# Nanobody design against a Moritella DUF6957 family protein

Target, a DUF6957 family protein from Moritella: MITEIKDWYIVDVYKDKLFEERIGKVLWGIVIHDEQGRFKTGDYVCTSRLLKISPEKREAYTRTGSSYLLHGSGERVGIAHDDLAIISMGVSPSELDCIKNGFD

Starting nanobody, numbered sequentially along the chain: QVQLQESGGGLVQAGGSLRLSCAASGYTVSILIVGWYRQAPGKEREFVAAIKTDGARNYADSVKGRFTISRDNAKNTVYLQMNSLKPEDTAVYYCAALLLSRTINEYWGQGTQVTVSS

This is the structural model for those sequences.
């Protein structure tokens, strides 16, 4: 089933704060349309672990079988595993970066 | 200073419904990101659902279409409506809140048991 998102991030999840070992990837983004109506427009998504992402085809697939279409531009960012819970709760990767680095 | 009190857990037959409540005190729920996690015996705690201050929501794949998170600002309470319950939903459910300022402050409730019998 397909969920269409915008303002998306490919989030590389690292084992720890040394950023030496990537342990997985997740997708974070804003829902514009969901085929099954389980999300409303404007909801966020923070996916389970990605199996496959193809930016040129604008597609991503999760280990649990969810499919995503990627609209517009996106970013690729890295986080430590300990921060995965924070973005799962809806703090965007850019918000997390701003708070952790203490910059405006 | 945020205190979270869960309620609404219990025993239910498979296919049934429960509504969990998370009543907040110390801060208005309208300025908190509030969500639910669950932990079954012998398993890691897992994300269930969350609702942001602007009303944006997310759900774990395992509960999409069955669970609905909502907020009632007048009652300072967040709800998790759980429909079509399965034995796999059996867990302790924890309410969690984030307060975003210059730091990220994280608050947790004590948990409420949900048991789904076959």
């Amino acid at each position: 089933m397909i969920t269409e998102i915008k303002d998306w991030y490919i989030v590389d999840v690292y084992k720890d704060k040394l950023f030496e070992e990537r342990i997985g990837k997740v997708l974070w983004g804003i829902v514009i349309h969901d085929e099954q109506g389980r999300f409303k427009t404007g909801d966020y998504v923070c996916t389970s672990r990605l199996l496959k992402i193809s930016p040129e085809k604008r597609e991503a697939y999760t280990r649990t079988g969810s499919s995503y279409l990627l609209h517009g531009s996106g970013e690729r960012v890295g986080i430590a595993h300990d921060d995965l819970a924070i973005i799962s709760m809806g703090v965007s990767p850019s918000e997390l970066d701003c708070i952790k680095n203490g910059f405006d | 200073q945020v205190q979270l009190q869960e309620s609404g857990g219990g025993l239910v037959q498979a296919g049934g419904s429960l509504r969990l409540s998370c009543a907040a005190s110390g801060y208005t729920v309208s300025i908190l990101i509030v969500g639910w996690y669950r932990q079954a015996p012998g398993k890691e705690r897992e994300f269930v659902a969350a609702i942001k201050t602007d009303g944006a929501r997310n759900y774990a794949d395992s509960v999409k279409g069955r669970f609905t998170i909502s907020r009632d600002n007048a009652k300072n309470t967040v709800y998790l409506q759980m429909n079509s319950l399965k034995p796999e939903d059996t867990a302790v459910y924890y309410c969690a809140a984030l307060l975003l300022s210059r730091t990220i402050n994280e608050y947790w409730g004590q948990g409420t048991q949900v048991t789904v019998s076959s």

All structures here were modeled rather than measured, so every effect on binding is a prediction.

## Design 1

The first substitution was isoleucine 33 to methionine in CDR1, where the isoleucine lay against the target's helical Met89. Predicted affinity was essentially unchanged, and the starting nanobody remained the reference. The methionine reached the target's Gly90 and Val91 instead, apparently trading one hydrophobic contact for a comparable one.

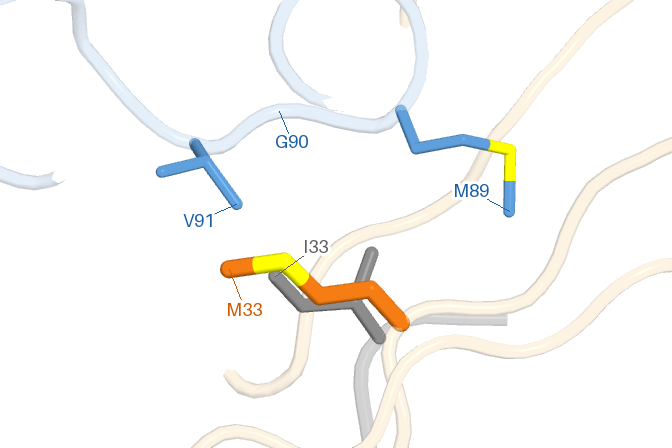
Isoleucine 33 to methionine, with the old side chain in gray, the new one in orange and the target's Met89, Gly90 and Val91 in blue. Only one of the repeated predictions is pictured each time, with dashes for its possible hydrogen bonds; the discussion ignores those that don't recur across predictions.

## Design 2

Asparagine 58 to serine altered a CDR2 residue that rested on the target's Tyr44 and Val45 and hydrogen-bonded to the backbone of Cys46. Predicted affinity increased, making this the reference. The serine stayed against Tyr44 and hydrogen-bonded to that residue's backbone. A smaller side chain probably let CDR2 sit more comfortably along the target strand.

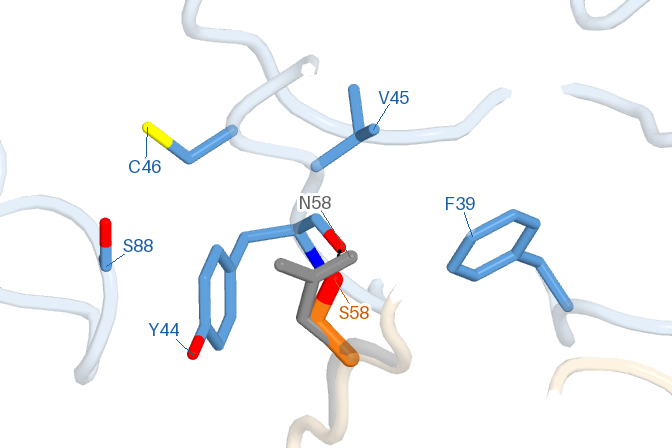
Asparagine 58 to serine near the target's Tyr44, Val45 and Cys46.

## Design 3

Two CDR1 substitutions came together: isoleucine 33 to valine and glycine 35 to phenylalanine. The isoleucine packed against the target's Met89, which the glycine only grazed. Predicted affinity decreased sharply, and the complex could not be modeled reliably. A ring replacing glycine may have crowded Met89, although neither substitution was tested alone.

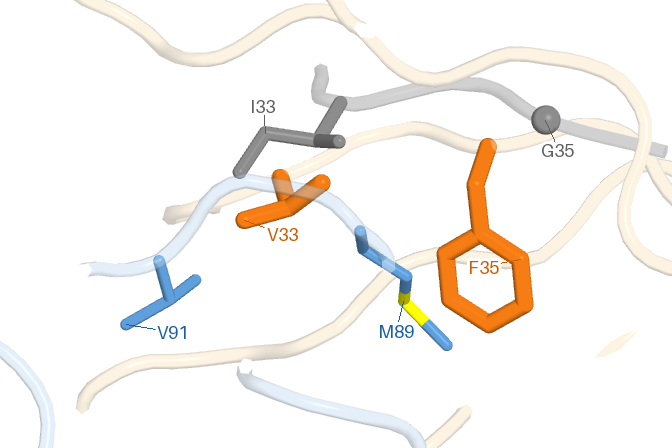
Isoleucine 33 to valine and glycine 35 to phenylalanine, with the target's Met89 and Val91.

## Design 4

In CDR3, alanine 97 to tryptophan replaced a residue in marginal contact with the target's Met89. The result was a large decrease in predicted affinity. No convincing binding arrangement emerged, suggesting that a lightly touching alanine did not mean there was room for an indole ring.

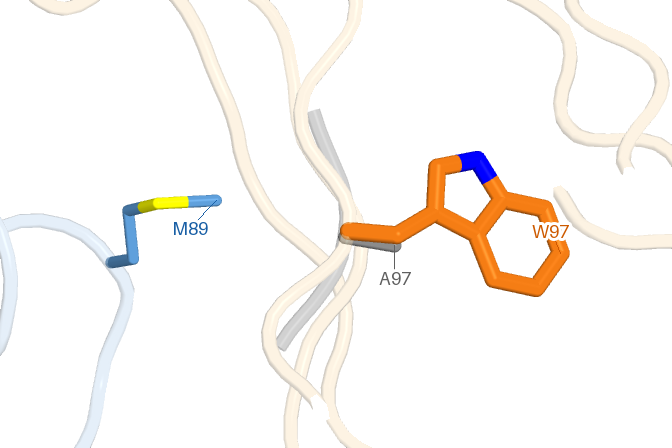
Alanine 97 to tryptophan beside the target's Met89.

## Design 5

Serine 58 to leucine changed the CDR2 residue that lay on the target's Tyr44 and hydrogen-bonded to its backbone. Predicted affinity decreased steeply, leaving the nanobody's placement uncertain. Leucine cannot form a side-chain hydrogen bond, but its bulk was the likelier problem, since moving from asparagine to a smaller residue had helped.

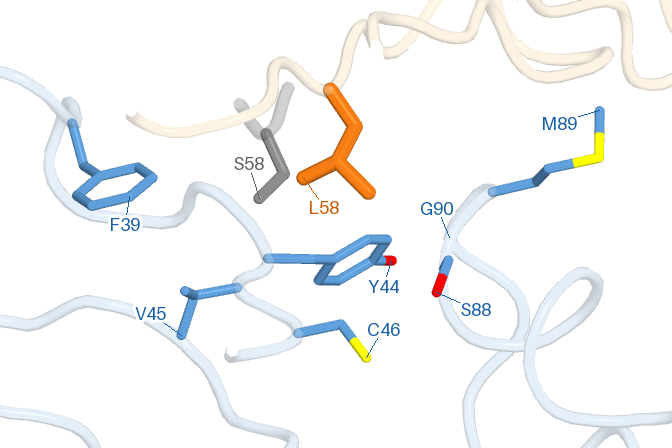
Serine 58 to leucine among the target's Phe39, Tyr44, Val45 and Cys46.

## Design 6

Isoleucine 33 to threonine returned to the CDR1 position resting on the target's Met89. Predicted affinity decreased. The threonine still touched Met89, but the nanobody's framework Phe47 lost its contact with that residue. Since methionine had been tolerated here, a shorter, more polar side chain was probably a poorer partner for this hydrophobic patch.

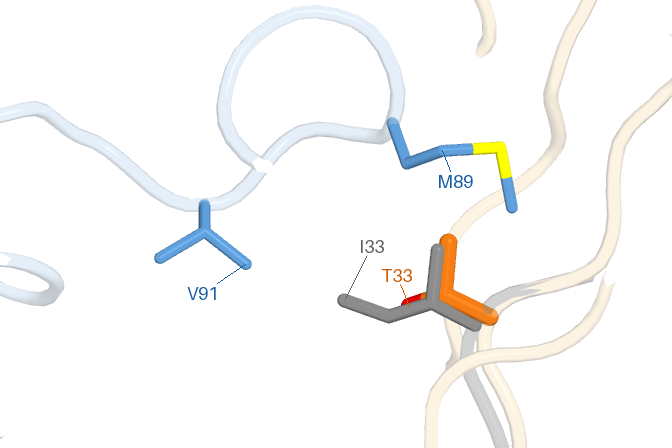
Isoleucine 33 to threonine, with the target's Met89 and Val91.

## Design 7

This design combined tyrosine 59 to phenylalanine in CDR2 with glutamate 106 to methionine in CDR3. The tyrosine brushed the target's Arg38 and Phe39, while the glutamate had no consistent target contact. Predicted affinity increased, and both substitutions joined Ser58 in the new reference.

Phe59 packed against the target's Phe39, and Met106 against its Met89. The nanobody's Arg57 also gained packing and a salt bridge with the target's Asp43. Both substitutions put a less polar side chain beside a hydrophobic partner, which plausibly explained the gain, but their contributions could not be separated.

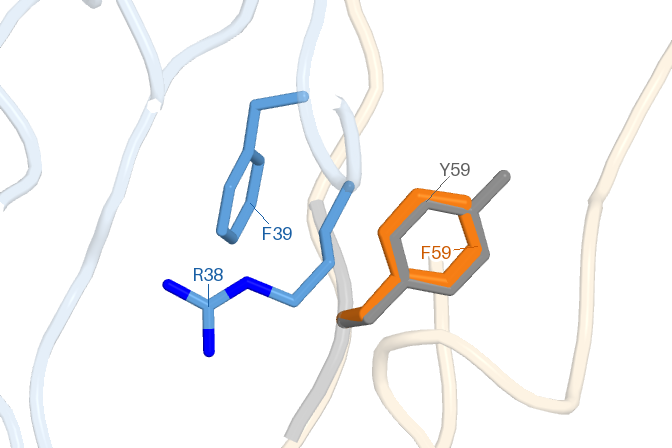
Tyrosine 59 to phenylalanine beside the target's Arg38 and Phe39.

## Design 8

Serine 58 to lysine again replaced the side chain that touched and hydrogen-bonded to the target's Tyr44. A large decrease in predicted affinity followed, with no dependable model of the complex. Lysine and leucine differ in charge but are both much larger than serine, which pointed to a shortage of space.

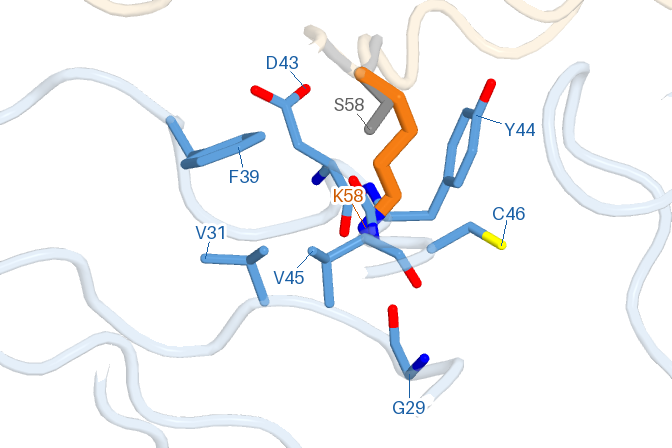
Serine 58 to lysine, laid onto the earlier design's pose near the target's Phe39, Tyr44, Val45 and Cys46.

## Design 9

The substitution was arginine 57 to lysine in CDR2. The arginine packed and formed a salt bridge with the target's Asp43, while its backbone hydrogen-bonded to Asp43 and to the backbone of Tyr44. Predicted affinity held about level, so the reference kept arginine. Lysine preserved the backbone bonds but not the packing or salt bridge, suggesting that those side-chain contacts added little.

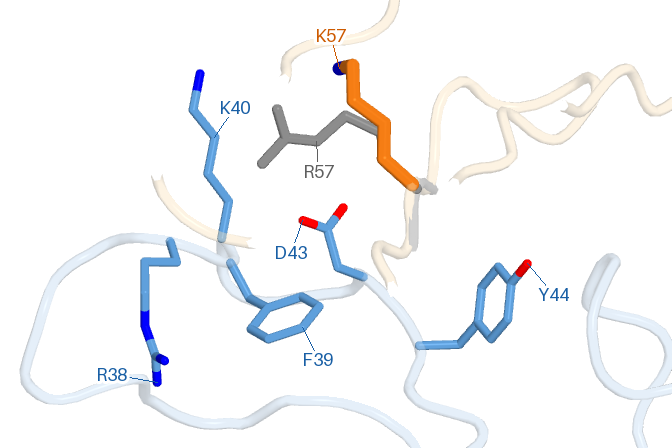
Arginine 57 to lysine, with the target's Lys40, Asp43 and Tyr44.

## Design 10

Alanine 56 to methionine lengthened a CDR2 residue that skimmed the target's Gly42, Asp43 and Tyr44. Predicted affinity decreased greatly, and the model settled on no clear binding mode. The longer side chain may have pushed CDR2 away from the strand, disturbing the backbone bonds of the neighboring Arg57.

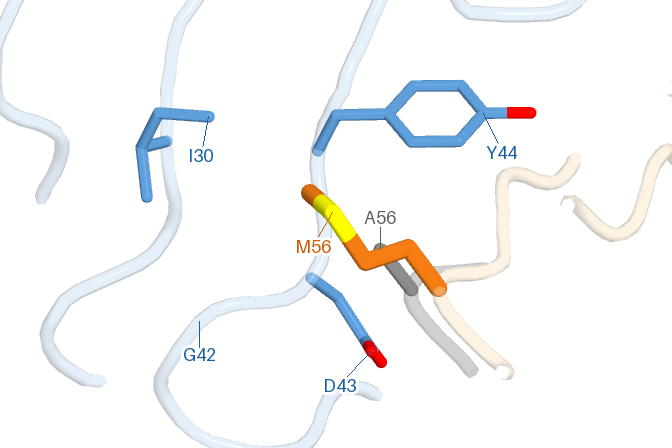
Alanine 56 to methionine beside the target's Gly42, Asp43 and Tyr44.

## Design 11

Leucine 100 to valine shortened a CDR3 side chain that rested on the target's Val91. There was no appreciable change in predicted affinity, and the reference stood. Valine made only glancing contact with the target's Val91 and Ile99, so close packing at this position seemed dispensable.

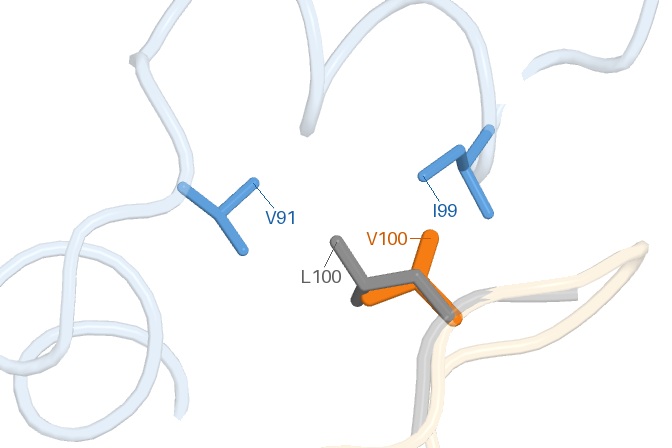
Leucine 100 to valine near the target's Val91 and Ile99.

## Design 12

Also in CDR3, isoleucine 104 to tyrosine replaced a residue nestled against the target's helical Ile86 and Ile99. Predicted affinity decreased substantially. The tyrosine kept both partners and reached the target's Leu96 and Lys100 as well, but the nanobody's Leu100 lost contact with the target's Val91. The ring may have displaced CDR3, although the contacts alone did not explain so large a drop.

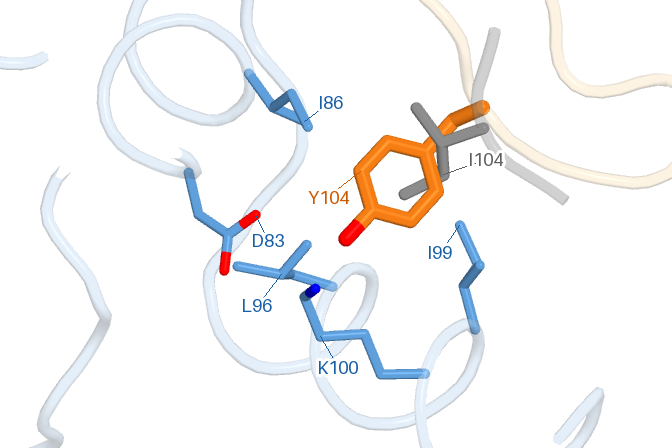
Isoleucine 104 to tyrosine among the target's Ile86, Leu96, Ile99 and Lys100.

## Design 13

Alanine 56 to leucine put a branched side chain where CDR2 lightly touched the target's Gly42, Asp43 and Tyr44. As with methionine, predicted affinity decreased sharply and the binding geometry was unresolved. Two differently shaped hydrophobic residues had now given the same result, consistent with little room beside this strand.

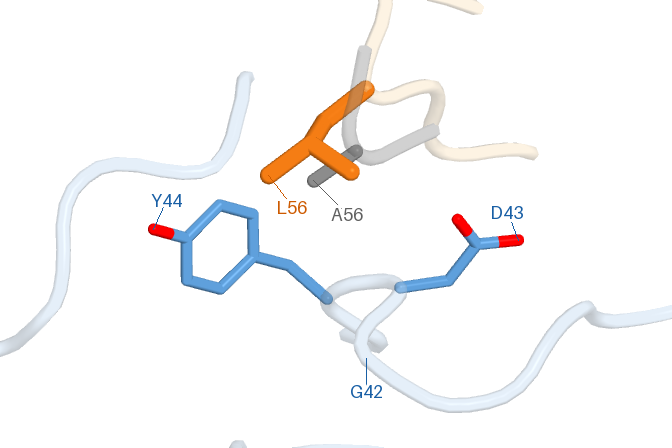
Alanine 56 to leucine beside the target's Gly42, Asp43 and Tyr44.

## Design 14

Serine 58 to leucine was repeated, now on the reference carrying Phe59 and Met106, where the serine still touched and hydrogen-bonded to the target's Tyr44. Once more, predicted affinity decreased heavily and no trustworthy complex emerged. The added hydrophobic contacts elsewhere apparently could not offset crowding here.

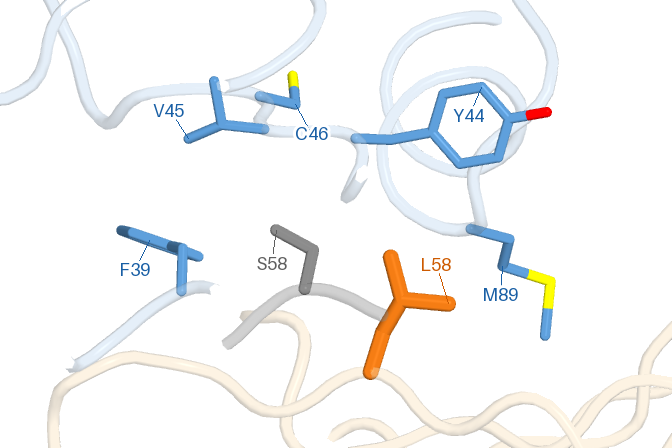
Serine 58 to leucine, with the target's Phe39, Tyr44, Val45 and Cys46.

## Design 15

Arginine 57 to serine in CDR2 was paired with leucine 100 to tyrosine in CDR3. The arginine had a salt bridge with the target's Asp43 and backbone bonds to Asp43 and Tyr44, and the leucine lay on the target's Val91. Together they caused a large decrease in predicted affinity.

Ser57 kept the backbone bonds and replaced the salt bridge with a hydrogen bond, while Tyr100 packed on the target's Ile99 instead of Val91. Elsewhere, the nanobody's Ala96 gained contact with the target's Met89, and its Asp61 stopped packing on the target's Thr64. Lost positive charge or a poorly fitting ring could have shifted the interface, but the cause was not isolated.

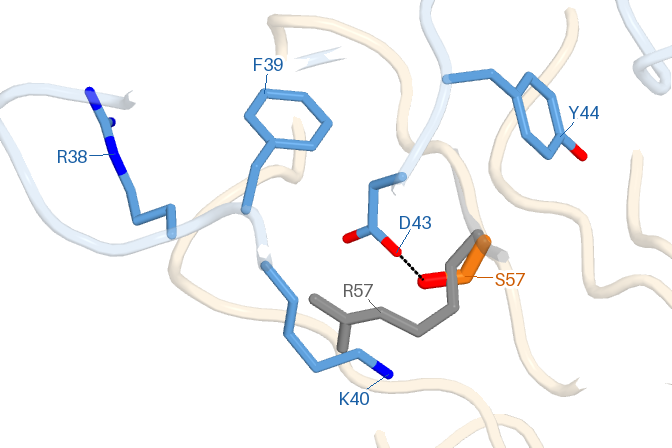
Arginine 57 to serine near the target's Lys40, Asp43 and Tyr44.

## Design 16

Both substitutions lay in CDR2: alanine 50 to isoleucine and arginine 57 to isoleucine. The alanine sat against the target's Met89, and the arginine engaged its Asp43 and Tyr44. Predicted affinity decreased drastically, and the nanobody could not be placed with confidence. Extra bulk against Met89, a hydrophobic residue beside the acidic Asp43, or both may have been responsible.

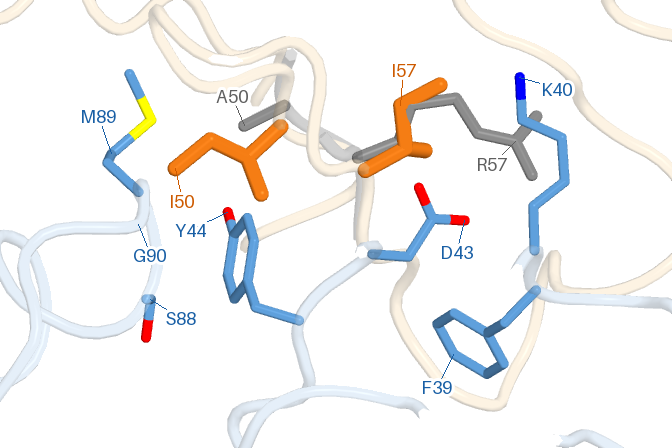
Alanine 50 to isoleucine and arginine 57 to isoleucine, laid onto the earlier design's pose with the target's Asp43, Tyr44 and Met89.

## Design 17

Lysine 52 to tyrosine was combined with glycine 55 to histidine, again in CDR2. The lysine packed against the target's Tyr44 and Gly90 and hydrogen-bonded to the Gly90 backbone, whereas the glycine scarcely reached the target's Asp43. The decrease in predicted affinity was large, and the bound structure was uncertain. Removing the lysine's amino group may have cost a useful anchor, or replacing glycine may have strained the loop.

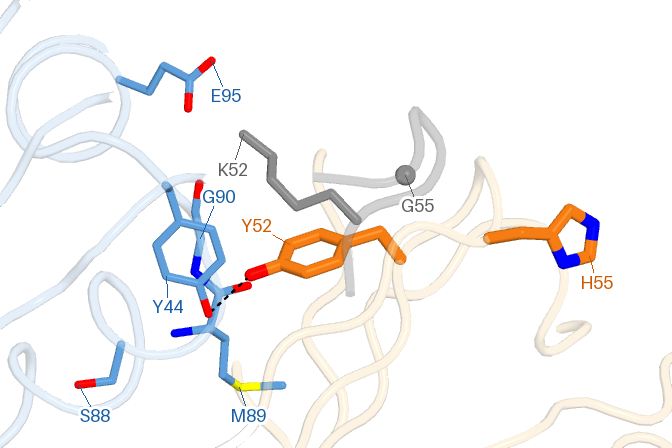
Lysine 52 to tyrosine and glycine 55 to histidine, with the target's Tyr44, Gly90 and Glu95.

## Design 18

Serine 58 to glycine removed the side chain that lay on the target's Tyr44 and hydrogen-bonded to its backbone. Predicted affinity increased, and this became the reference. Glycine made only faint contact with Tyr44, so the hydrogen bond was evidently not required. Serine had improved on asparagine and glycine on serine, while leucine and lysine fared far worse, suggesting that small size mattered most.

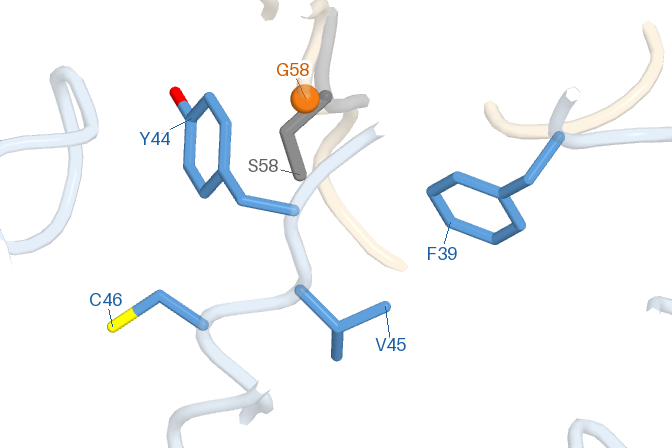
Serine 58 to glycine near the target's Phe39, Tyr44, Val45 and Cys46.

## The final design

Design 18 was the best overall, with a confidently modeled interface and a large increase in predicted affinity over the start. It carried asparagine 58 to glycine, tyrosine 59 to phenylalanine and glutamate 106 to methionine.

Final sequence: QVQLQESGGGLVQAGGSLRLSCAASGYTVSILIVGWYRQAPGKEREFVAAIKTDGARGFADSVKGRFTISRDNAKNTVYLQMNSLKPEDTAVYYCAALLLSRTINMYWGQGTQVTVSS

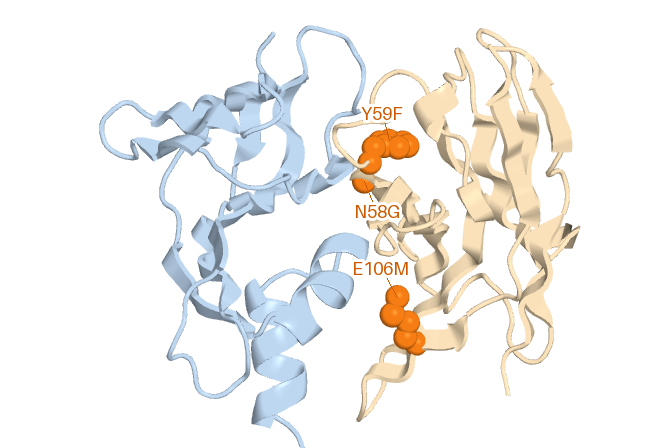
The whole final complex, with the target in pale blue, the nanobody in pale orange and the side chains that differ from the start as orange spheres.

## What the target wants from a binder

The predictions favored a hydrophobic cradle for the target's Met89, formed by the nanobody's Ile33, Tyr37, Phe47, Ala50, Leu98 and Met106. Position 33 accepted isoleucine or methionine but did worse with threonine. The neighboring patch of target Ile86, Val91 and Ile99 suited aliphatic CDR3 residues, with isoleucine at 104 and leucine or valine at 100.

Along the target's Gly42 to Tyr44 strand, the models favored a close backbone approach: alanine at nanobody position 56, arginine or lysine at 57, and glycine at 58. Beside these, Phe59 offered a nonpolar ring to the target's Phe39.

Polar contacts completed the modeled interface, though none of the following was tested alone. The nanobody's Lys52 bonded to the target's Gly90 backbone and formed a salt bridge with Glu95. In the framework, Tyr37 hydrogen-bonded to the target's Ala85 backbone, Asp61 to its Ser48 and Thr64, and Lys64 to its Ser66 and Tyr68.

Above all, the predictions disfavored added bulk at nanobody positions 56, 58, 97 and 104. Larger residues at 35, 50, 52, 55 and 100 were also suspect, but were tried only in paired substitutions.